# Reading a Binder One Substitution at a Time

The target is a phage tail terminator family protein from Clostridium.

Target sequence: MVKVENIIKTIMKQLNTLYPTYKIYIGNLEEKASYPCFLLYLGLETNKVTDTELIKKTLMVDIVYFNSNLEKDVNNYIAKIKVRDNMEENLLNKTYITVDEDNVKMDYSTTNADDLLNITLKLTYFNNIIKENLDYELIQELLLNTKIN

Starting binder sequence: SSPEEILLLLVKAAVRKFKDENAKSFSFQIGNFKLEVKKYIKGGETYYDVLFTAEKDGKTYELVAVIKADNFTKLLSSLANNAEIFLSEVEQ

Predicted starting complex, target first:
């Protein structure tokens, strides 16, 4: 079963490998954030029951890059492009990410605004539905047959 | 049925084969999709070698995976996850 906590930890480890000196923040920036840095936070989550055994999950994870407190200029914009290209080459060029030995389908989109580079991951995977209902359903069928007969 | 529904049917059939029949392998095809799975023990752990195959537009697609699973609940979700990845590669 893929856990959201372990998805976040996996993304953090991969970012730390690529940028070992950058601070990674979860959920919100701190008042005295260190730059450059990443901010990770959860976006939209959807859940679709596909049958009695599986639920299909789609989870958006935003990776926001902040290159500095410095002002908007050409060098700042180029630095964001360089990070985007490096992320694409080393993290995003796969169709999946491995979370605790489970492969999770990964798609991405990017937005490059004046102050921010935002990479949105779309993760699609299946988790299990708890099986206790199967034994309950068998008991209900036996009770119905007993009453009818 | 959609390509995803077909792949999930193959995945569930495989899990039932290993669970209900204590099988060592599974091979089955539905439409243009095929799933092959072989169970083995290595170092006291249970592993499954997985091959998804599809034909589309005159091209053959394959995805190879190795799943470590000590229960059938884990096998089911891990097979379904690899099926989703495979489908995205076929449809790209």
């Amino acid at each position: 079963m893929v856990k959201v906590e372990n998805i976040i930890k996996t993304i953090m480890k991969q970012l730390n490998t690529l940028y070992p000196t950058y601070k990674i923040y979860i959920g919100n920036l701190e008042e005295k954030a260190s730059y450059p840095c990443f901010l990770l936070y959860l976006g939209l989550e959807t859940n679709k029951v596909t049958d009695t055994e599986l639920i299909k999950k789609t989870l958006m994870v935003d990776i926001v890059y902040f290159n500095s407190n410095l002002e908007k200029d050409v060098n700042n914009y180029i630095a964001k492009i360089k990070v985007r290209d490096n992320m694409e080459e080393n993290l995003l060029n796969k169709t999946y990410i491995t979370v605790d030995e489970d492969n999770v389908k990964m798609d991405y989109s990017t937005t490059n605004a004046d102050d921010l580079l935002n990479i949105t991951l779309k993760l699609t995977y299946f988790n299990n539905i708890i099986k206790e209902n199967l034994d309950y359903e068998l008991i209900q069928e036996l009770l119905l047959n007993t009453k009818i007969n | 049925s959609s390509p995803e529904e077909i792949l999930l049917l193959l995945v569930k059939a495989a899990v039932r084969k290993f669970k209900d029949e204590n099988a060592k392998s599974f091979s089955f095809q539905i439409g243009n999709f095929k799933l092959e799975v072989k169970k083995y023990i290595k170092g006291g752990e249970t592993y499954y070698d997985v091959l998804f195959t599809a034909e589309k537009d005159g091209k053959t697609y394959e995805l190879v995976a190795v799943i470590k699973a000590d229960n059938f609940t884990k096998l089911l979700s891990s097979l379904a996850n690899n099926a989703e990845i495979f489908l995205s590669e076929v449809e790209q």

Every structure and every outcome here is computed from modelled interfaces; none has been measured in an experiment.

## L8V/K12R/E89V

How does L8V/K12R/E89V alter the interaction between binder and target? On the binder's helix 1, L8 rests against the target's F126 and K12 forms a salt bridge with D51. On helix 2, E89 hydrogen-bonds to T95.

The interaction is predicted to be diminished, so the starting design remains the current lead. V8 loses F126 and only grazes T50, R12 finds no lasting partner, and V89 packs against T95. The hydrogen bond from the binder's S77 to N128 also disappears. Valine is smaller than leucine, so it probably offers F126 less surface, but three substitutions share this result.

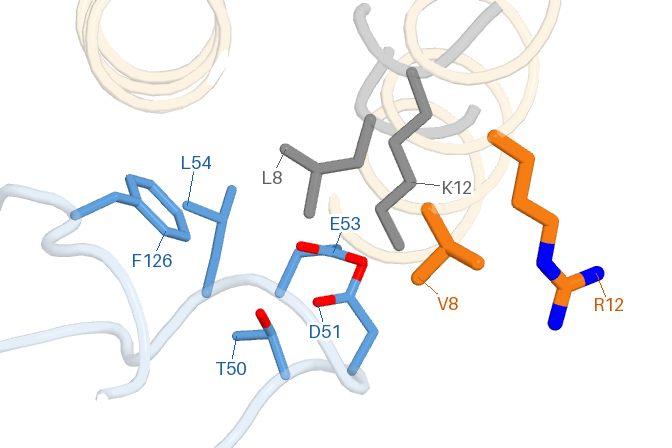
Close-up of L8V and K12R, with the old side chains in gray, the new ones in orange and the target's T50, D51, E53, L54 and F126 in blue. Here and below, any dashes link polar atoms that lie close in one sampled model; the text counts only contacts that most of the models share.

## L9M/V64P/A65M/L76Y

Does L9M/V64P/A65M/L76Y sacrifice binding strength? Three of the old residues touch nothing on the target: L9 on helix 1, and V64 and A65 on strand 4. The fourth, L76 on helix 2, packs against E53 and L54.

No, predicted strength improves, and all four substitutions are carried forward into a new current lead. Y76 keeps E53 and L54, and adds packing and a hydrogen bond to D51. The other three new residues still touch nothing. Elsewhere, K74 gains a hydrogen bond to the backbone of D100, while E89 loses its bond to T95. Tyrosine brings both an aromatic ring and a polar hydroxyl, which plausibly suits this mixed patch, though the step doesn't isolate it.

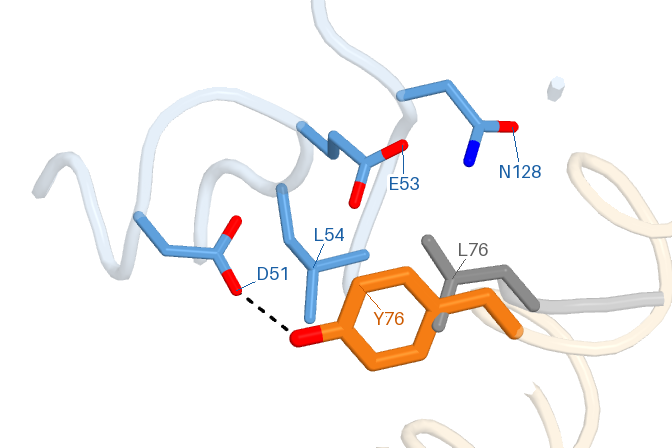
Close-up of L76Y beside the target's D51, E53, L54 and N128.

## K12N/T73L/K74N

Gain, loss or neutral: which label fits K12N/T73L/K74N? K12 holds D51 through a salt bridge. On helix 2, T73 packs against N128 and bonds to it through its own backbone, while K74 pairs with D102 and reaches the backbone of D100.

Neutral, by prediction, and the current lead stays. N12 merely grazes D51, and N74 does little more with M1 and N128. L73 keeps the backbone bond to N128 and now packs against E53. E89 regains its hydrogen bond to T95, but S78 loses one to D102. Asparagine has no charge, so both salt bridges go; why the total holds level is not clear from the contacts.

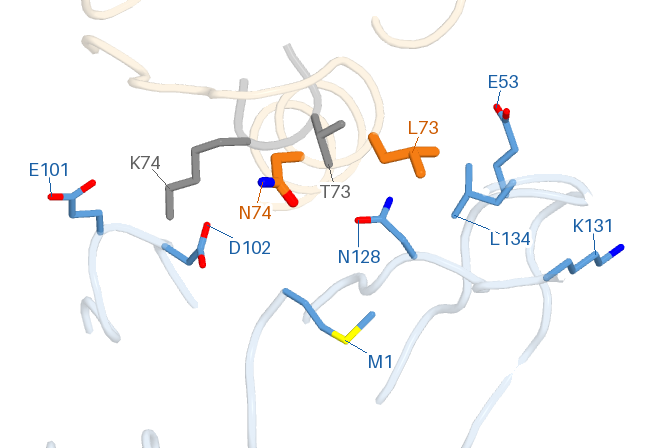
Close-up of T73L and K74N beside the target's M1, E53, E101, D102, N128, K131 and L134.

## Y76T/S77A/E84P/S88V

Could Y76T/S77A/E84P/S88V give the binder a tighter hold on the target? All four positions lie on helix 2. Y76 touches D51, E53 and L54; S77 hydrogen-bonds to N128; E84 forms salt bridges with K56 and K105 and packs on T124 and F126; S88 lies against K105.

No, the model expects a looser hold, and the current lead stands. T76 keeps only L54, A77 has just glancing contacts, and P84 keeps only F126. V88 holds K105 and adds T95. K74 also loses its bond to the backbone of D100. One likely contributor is that proline has no charge to offer the two lysines.

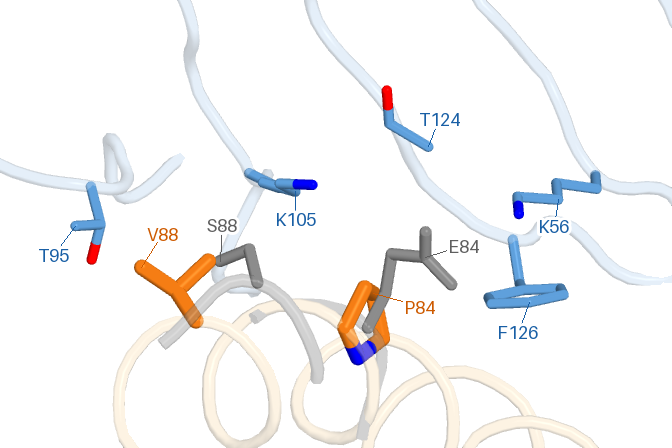
Close-up of E84P and S88V beside the target's K56, T95, K105, T124 and F126.

## E4D/N81H/I85V

What does E4D/N81H/I85V do to the interaction? E4, on helix 1, forms a salt bridge with K56. On helix 2, N81 packs against Y125 and hydrogen-bonds to the backbone of F126, and I85 packs on Y96, N103 and K105.

The interaction is predicted to be greatly diminished; the current lead is unchanged. D4 only grazes K56, perhaps because aspartate is shorter than glutamate. Yet H81 keeps its old contacts and adds packing on D102 and F126, V85 keeps all three neighbors, and E89 gains a hydrogen bond and packing at T95. K74 loses the D100 backbone. These contacts don't account for so large a drop.

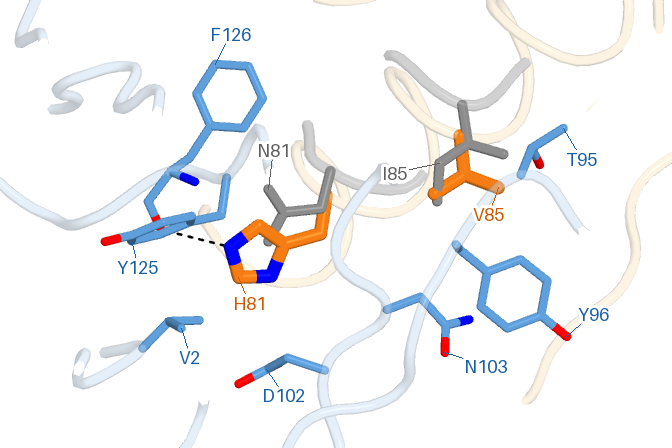
Close-up of N81H and I85V beside the target's V2, T95, Y96, D102, N103, Y125 and F126.

## K12H/K19P

Is binding strength sacrificed by K12H/K19P? Both positions are on helix 1. K12 has its salt bridge with D51, while K19 touches nothing on the target.

Yes, some predicted strength is sacrificed, and the current lead stays. H12 only brushes D51 and E53, and P19 is as far from the target as the lysine was. Histidine is mostly uncharged at neutral pH, so it is probably a weaker partner for acidic residues. Still, K12N lost the same salt bridge in a step that came out level, so K19P may share the blame.

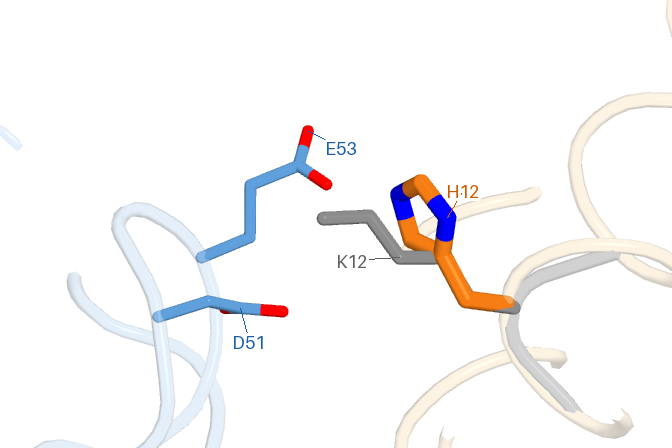
Close-up of K12H beside the target's D51 and E53.

## K74R/S77R/A80I/I85H

How should K74R/S77R/A80I/I85H be labelled: gain, loss or neutral? This step changes four neighbors on helix 2. K74 pairs with D102 and bonds to the backbone of D100, S77 hydrogen-bonds to N128, A80 packs on F126, and I85 packs on Y96, N103 and K105.

Loss, and a large one by prediction, so the current lead remains. The model doesn't settle on a reliable arrangement for this variant, so there are no new contacts to interpret. The cause can't be assigned to any one of the four.

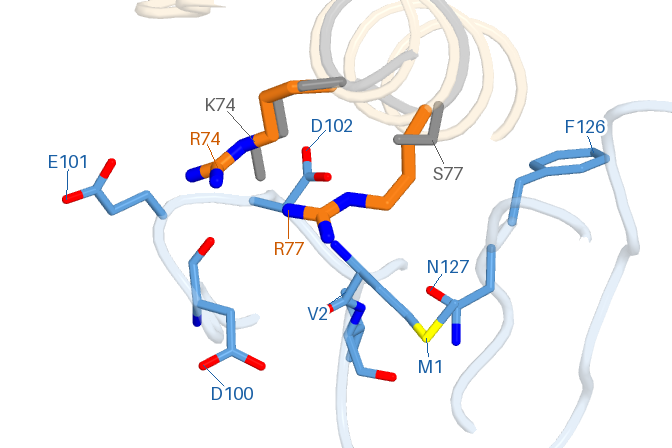
Close-up of S77R and K74R, with the variant laid onto the earlier design's pose, beside the target's M1, V2, D100, E101, D102, F126 and N127.

## L8Y/S77L

Could L8Y/S77L tighten the hold? L8 packs against F126 from helix 1, and S77 hydrogen-bonds to N128 from helix 2.

No, the predicted hold is much looser, and the current lead survives. Y8 still packs on F126, and L77 gains packing against M1, F126, N127 and N128. But S77's hydrogen bond is gone, as are T73's backbone bond to N128, K74's bond to the D100 backbone and Y76's packing on D51. E89 does regain its bond to T95. Leucine can't replace serine's hydrogen bond, which may be part of the cost.

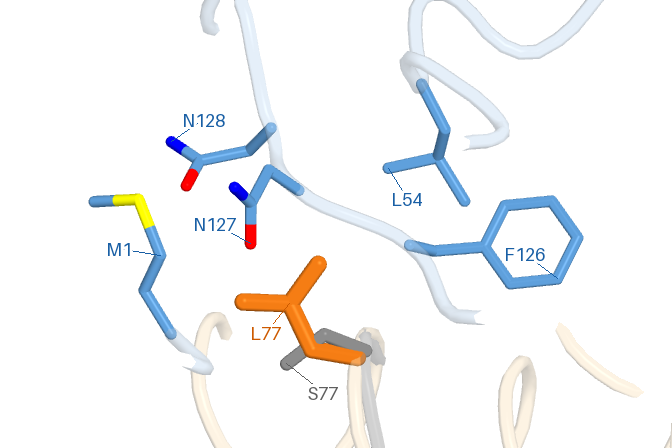
Close-up of S77L, with the old binder laid onto the new pose, beside the target's M1, L54, F126, N127 and N128.

## N81G/E84G/E89Y

In what way does N81G/E84G/E89Y change the interaction? All three sit on helix 2. N81 packs on Y125 and bonds to the backbone of F126; E84 pairs with K56 and K105 and packs on T124 and F126; E89 has only a slight contact with T95 in the current lead.

It is predicted to be severely diminished, and the lead doesn't change. G81 just grazes F126, G84 just grazes K105, and Y89 finds no lasting contact. K74 loses the D100 backbone too. Glycine has no side chain with which to bond or pair, a likely reason for much of the loss.

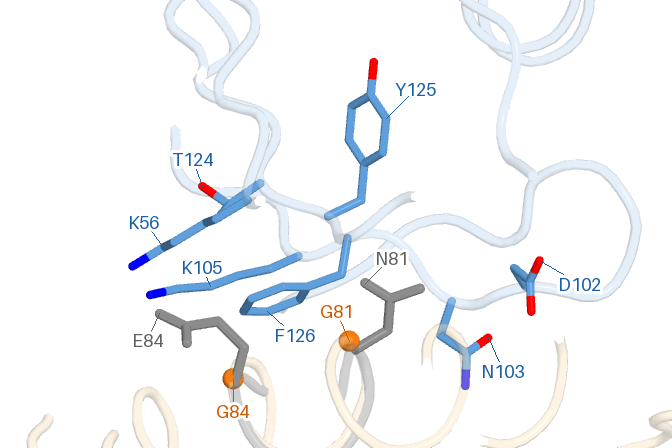
Close-up of E84G and N81G beside the target's K56, D102, N103, K105, T124, Y125 and F126.

## V11A/N82V

Does V11A/N82V sacrifice binding strength? V11, on helix 1, touches nothing on the target. N82, on helix 2, hydrogen-bonds to N103.

No, predicted strength improves, and both substitutions join the current lead. V82 only skims N103, and A11 touches nothing. The gains lie elsewhere: K12 adds a salt bridge with E53, and M65, carried from an earlier step, now packs on Y96 and N103. K74 loses the D100 backbone and Y76 its packing on D51. The new contacts may outweigh the lost hydrogen bond, but which substitution brings them is unresolved.

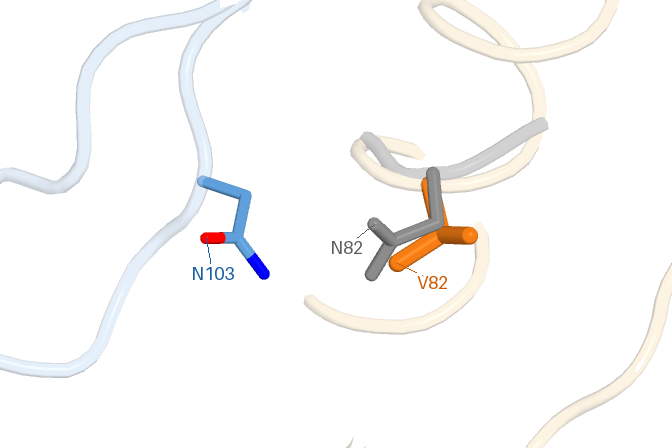
Close-up of N82V beside the target's N103.

## E4S/L8V/M65I/S77E

Does E4S/L8V/M65I/S77E count as gain, loss or neutral? E4 pairs with K56, L8 packs on F126, M65 on strand 4 packs on Y96 and N103, and S77 hydrogen-bonds to N128.

Loss, again predicted to be large, so the current lead stands. S4 only grazes K56 and I65 only grazes N103, while V8 stays on F126. E77 looks busy: it keeps N128, bonds to the backbones of M1 and N128, and packs on N127 and N128. But it also puts a negative charge near D102, and that repulsion may offset its new bonds.

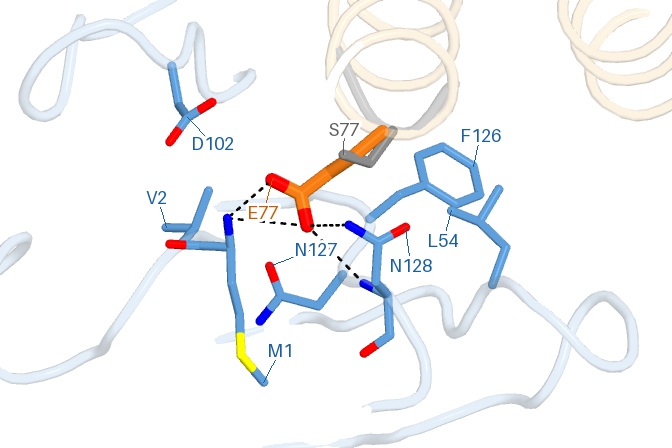
Close-up of S77E beside the target's M1, V2, L54, D102, F126, N127 and N128.

## E4W/T73H/I85F

Could E4W/T73H/I85F give a tighter grip? E4 has its salt bridge with K56, T73 its packing and backbone bond at N128, and I85 its packing on Y96, N103 and K105.

No, a far looser one is expected, and the current lead holds. The modelled pose is too uncertain to read contacts from. Tryptophan does lack the charge that pairs with K56, but how much that matters here can't be separated from the other two changes.

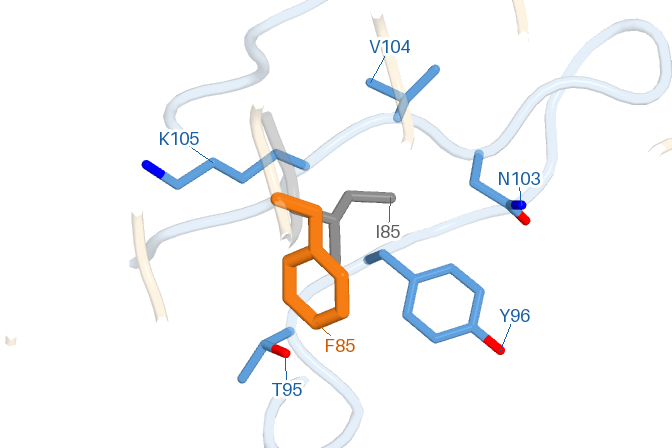
Close-up of I85F beside the target's T95, Y96, N103, V104 and K105.

## V37I/M65E/T73P/E89P

What becomes of the interaction under V37I/M65E/T73P/E89P? V37, on strand 2, touches nothing on the target. M65 packs on Y96 and N103, T73 packs on N128 and bonds to it through its backbone, and E89 packs on T95 and hydrogen-bonds to it.

It is predicted to be far weaker, and the current lead stays. The whole binder shifts. E65 lies near D102, P73 keeps the backbone bond but packs on Y136, P89 only grazes K105, and I37 touches nothing. Y61 and L63 now reach Y96, and L63 also N103, but E4 loses K56, L8 loses F126 and K12 loses D51. Like charges at E65 and D102 may help push the binder out of place.

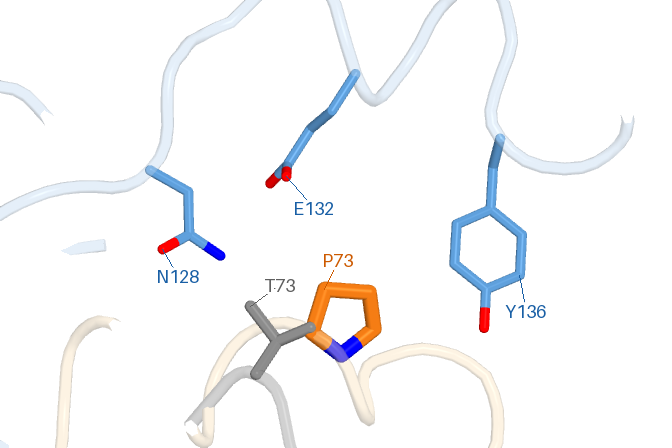
Close-up of T73P beside the target's N128, E132 and Y136.

## L8F/T73S

Is strength given up with L8F/T73S? L8 packs against F126; T73 packs on N128 and holds it with a backbone bond.

Yes, predicted strength drops, and the current lead is kept. F8 still packs on F126, and S73 keeps the backbone bond but not the packing. K12 loses its salt bridge with E53, and E84 its packing on K105. Serine is smaller than threonine, which probably explains the missing contact with N128, though not necessarily the whole decline.

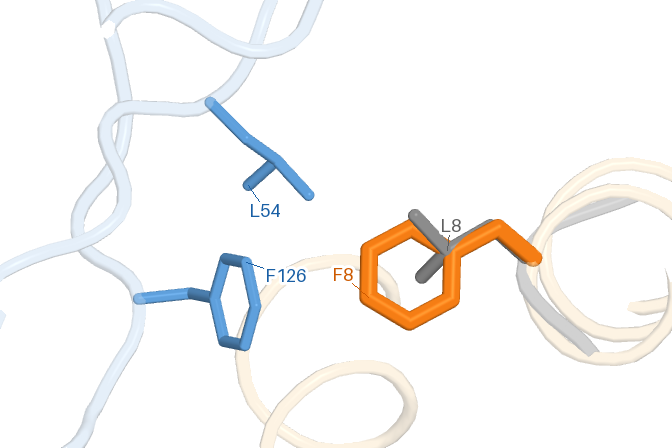
Close-up of L8F, with the old binder laid onto the new pose, beside the target's L54 and F126.

## V66I/K74E/A80L/V82S

Which label suits V66I/K74E/A80L/V82S: gain, loss or neutral? V66, on strand 4, and V82, on helix 2, only graze N103. K74 pairs with D102, and A80 packs on F126.

Loss, with a large predicted drop, leaving the current lead in place. No trustworthy pose emerges, so the new contacts are unknown. On charge alone, glutamate is a poor replacement for a lysine that pairs with D102, but the other three changes could matter as well.

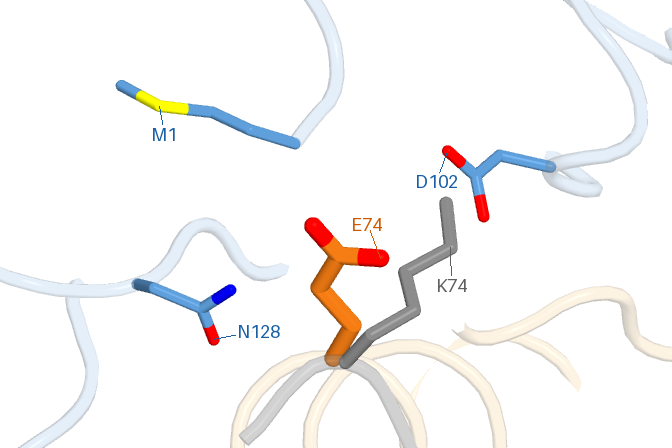
Close-up of K74E beside the target's M1, D102 and N128.

## F28K/K39R/L63F

Could F28K/K39R/L63F strengthen the hold on the target? F28 is on strand 1, K39 on strand 2 and L63 on strand 4. None of them touches the target.

Yes, a tighter hold is predicted, and all three substitutions are carried into the current lead. Yet K28, R39 and F63 don't touch the target either, so the contacts leave the improvement unexplained.

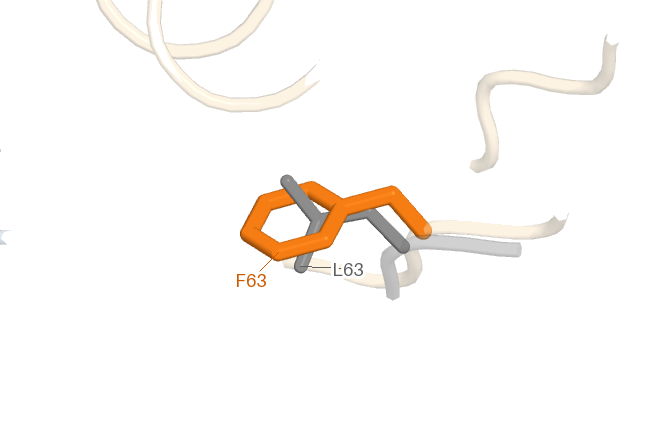
Close-up of L63F, with no target residue close enough to be drawn.

## E4D/S77R/A80L/E89F

How does E4D/S77R/A80L/E89F affect the interaction? E4 pairs with K56, S77 hydrogen-bonds to N128, A80 packs on F126, and E89 hydrogen-bonds to T95.

The interaction is predicted to be greatly diminished, and the current lead is retained. D4 and F89 have no lasting contact, while L80 stays on F126. R77 gains a salt bridge with D102 and packs on M1, F126 and N127; S78 and N81 also bond to D102. Against that, L8 loses F126, K12 loses E53 and Y76 loses E53. Arginine is much larger than serine, so it may disturb its surroundings even as it finds a partner.

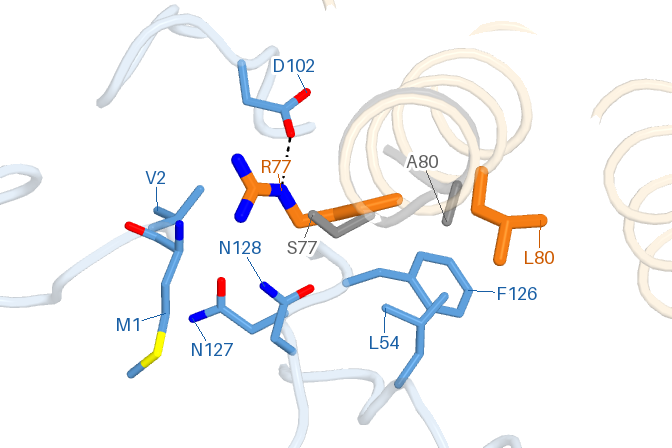
Close-up of S77R and A80L beside the target's M1, V2, L54, D102, F126, N127 and N128.

## The design that stands at the end

The best design overall is the one reached with F28K/K39R/L63F, which also carries L9M/V64P/A65M/L76Y and V11A/N82V. It is predicted to bind far better than the starting design.

Final binder sequence: SSPEEILLMLAKAAVRKFKDENAKSFSKQIGNFKLEVKRYIKGGETYYDVLFTAEKDGKTYEFPMVIKADNFTKLYSSLANVAEIFLSEVEQ

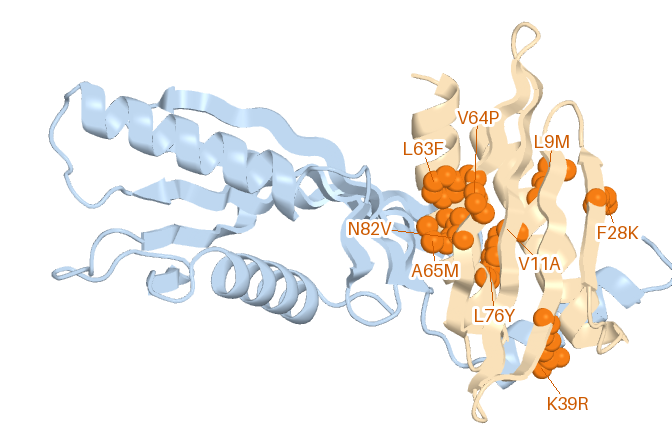
The whole final complex, with the target in pale blue, the binder in pale orange and the side chains that differ from the start as orange spheres.

## What this target wants from a binder

Every step combined several substitutions, so these lessons are tendencies in the predictions, not verdicts on single residues.

The predictions favor charges that answer the target's own. Glutamates at binder positions 4 and 84 face K56, with K105 also near E84, and every replacement tried at either position came in a losing step. Lysines at 12 and 74 face acidic residues. Their case is softer, since K12N and K74N came together in a neutral step.

Helix 2 needs modest side chains where it runs close to the target. Serine at 77 and alanine at 80 fared best; larger replacements at either position always accompanied large losses, even when they gained contacts. Asparagine at 81, isoleucine at 85 and leucine at 8 are also best kept, the last for its packing on F126.

Tyrosine at 76 suits the patch of D51, E53 and L54, and methionine at 65 can cover Y96 and N103. At 73, the backbone bond to N128 survives several side chains, so threonine's own contribution is less certain.

What should a designer avoid? Negative charge near D102, proline or glycine in place of a working side chain on helix 2, and the assumption that more contacts mean a better predicted binder.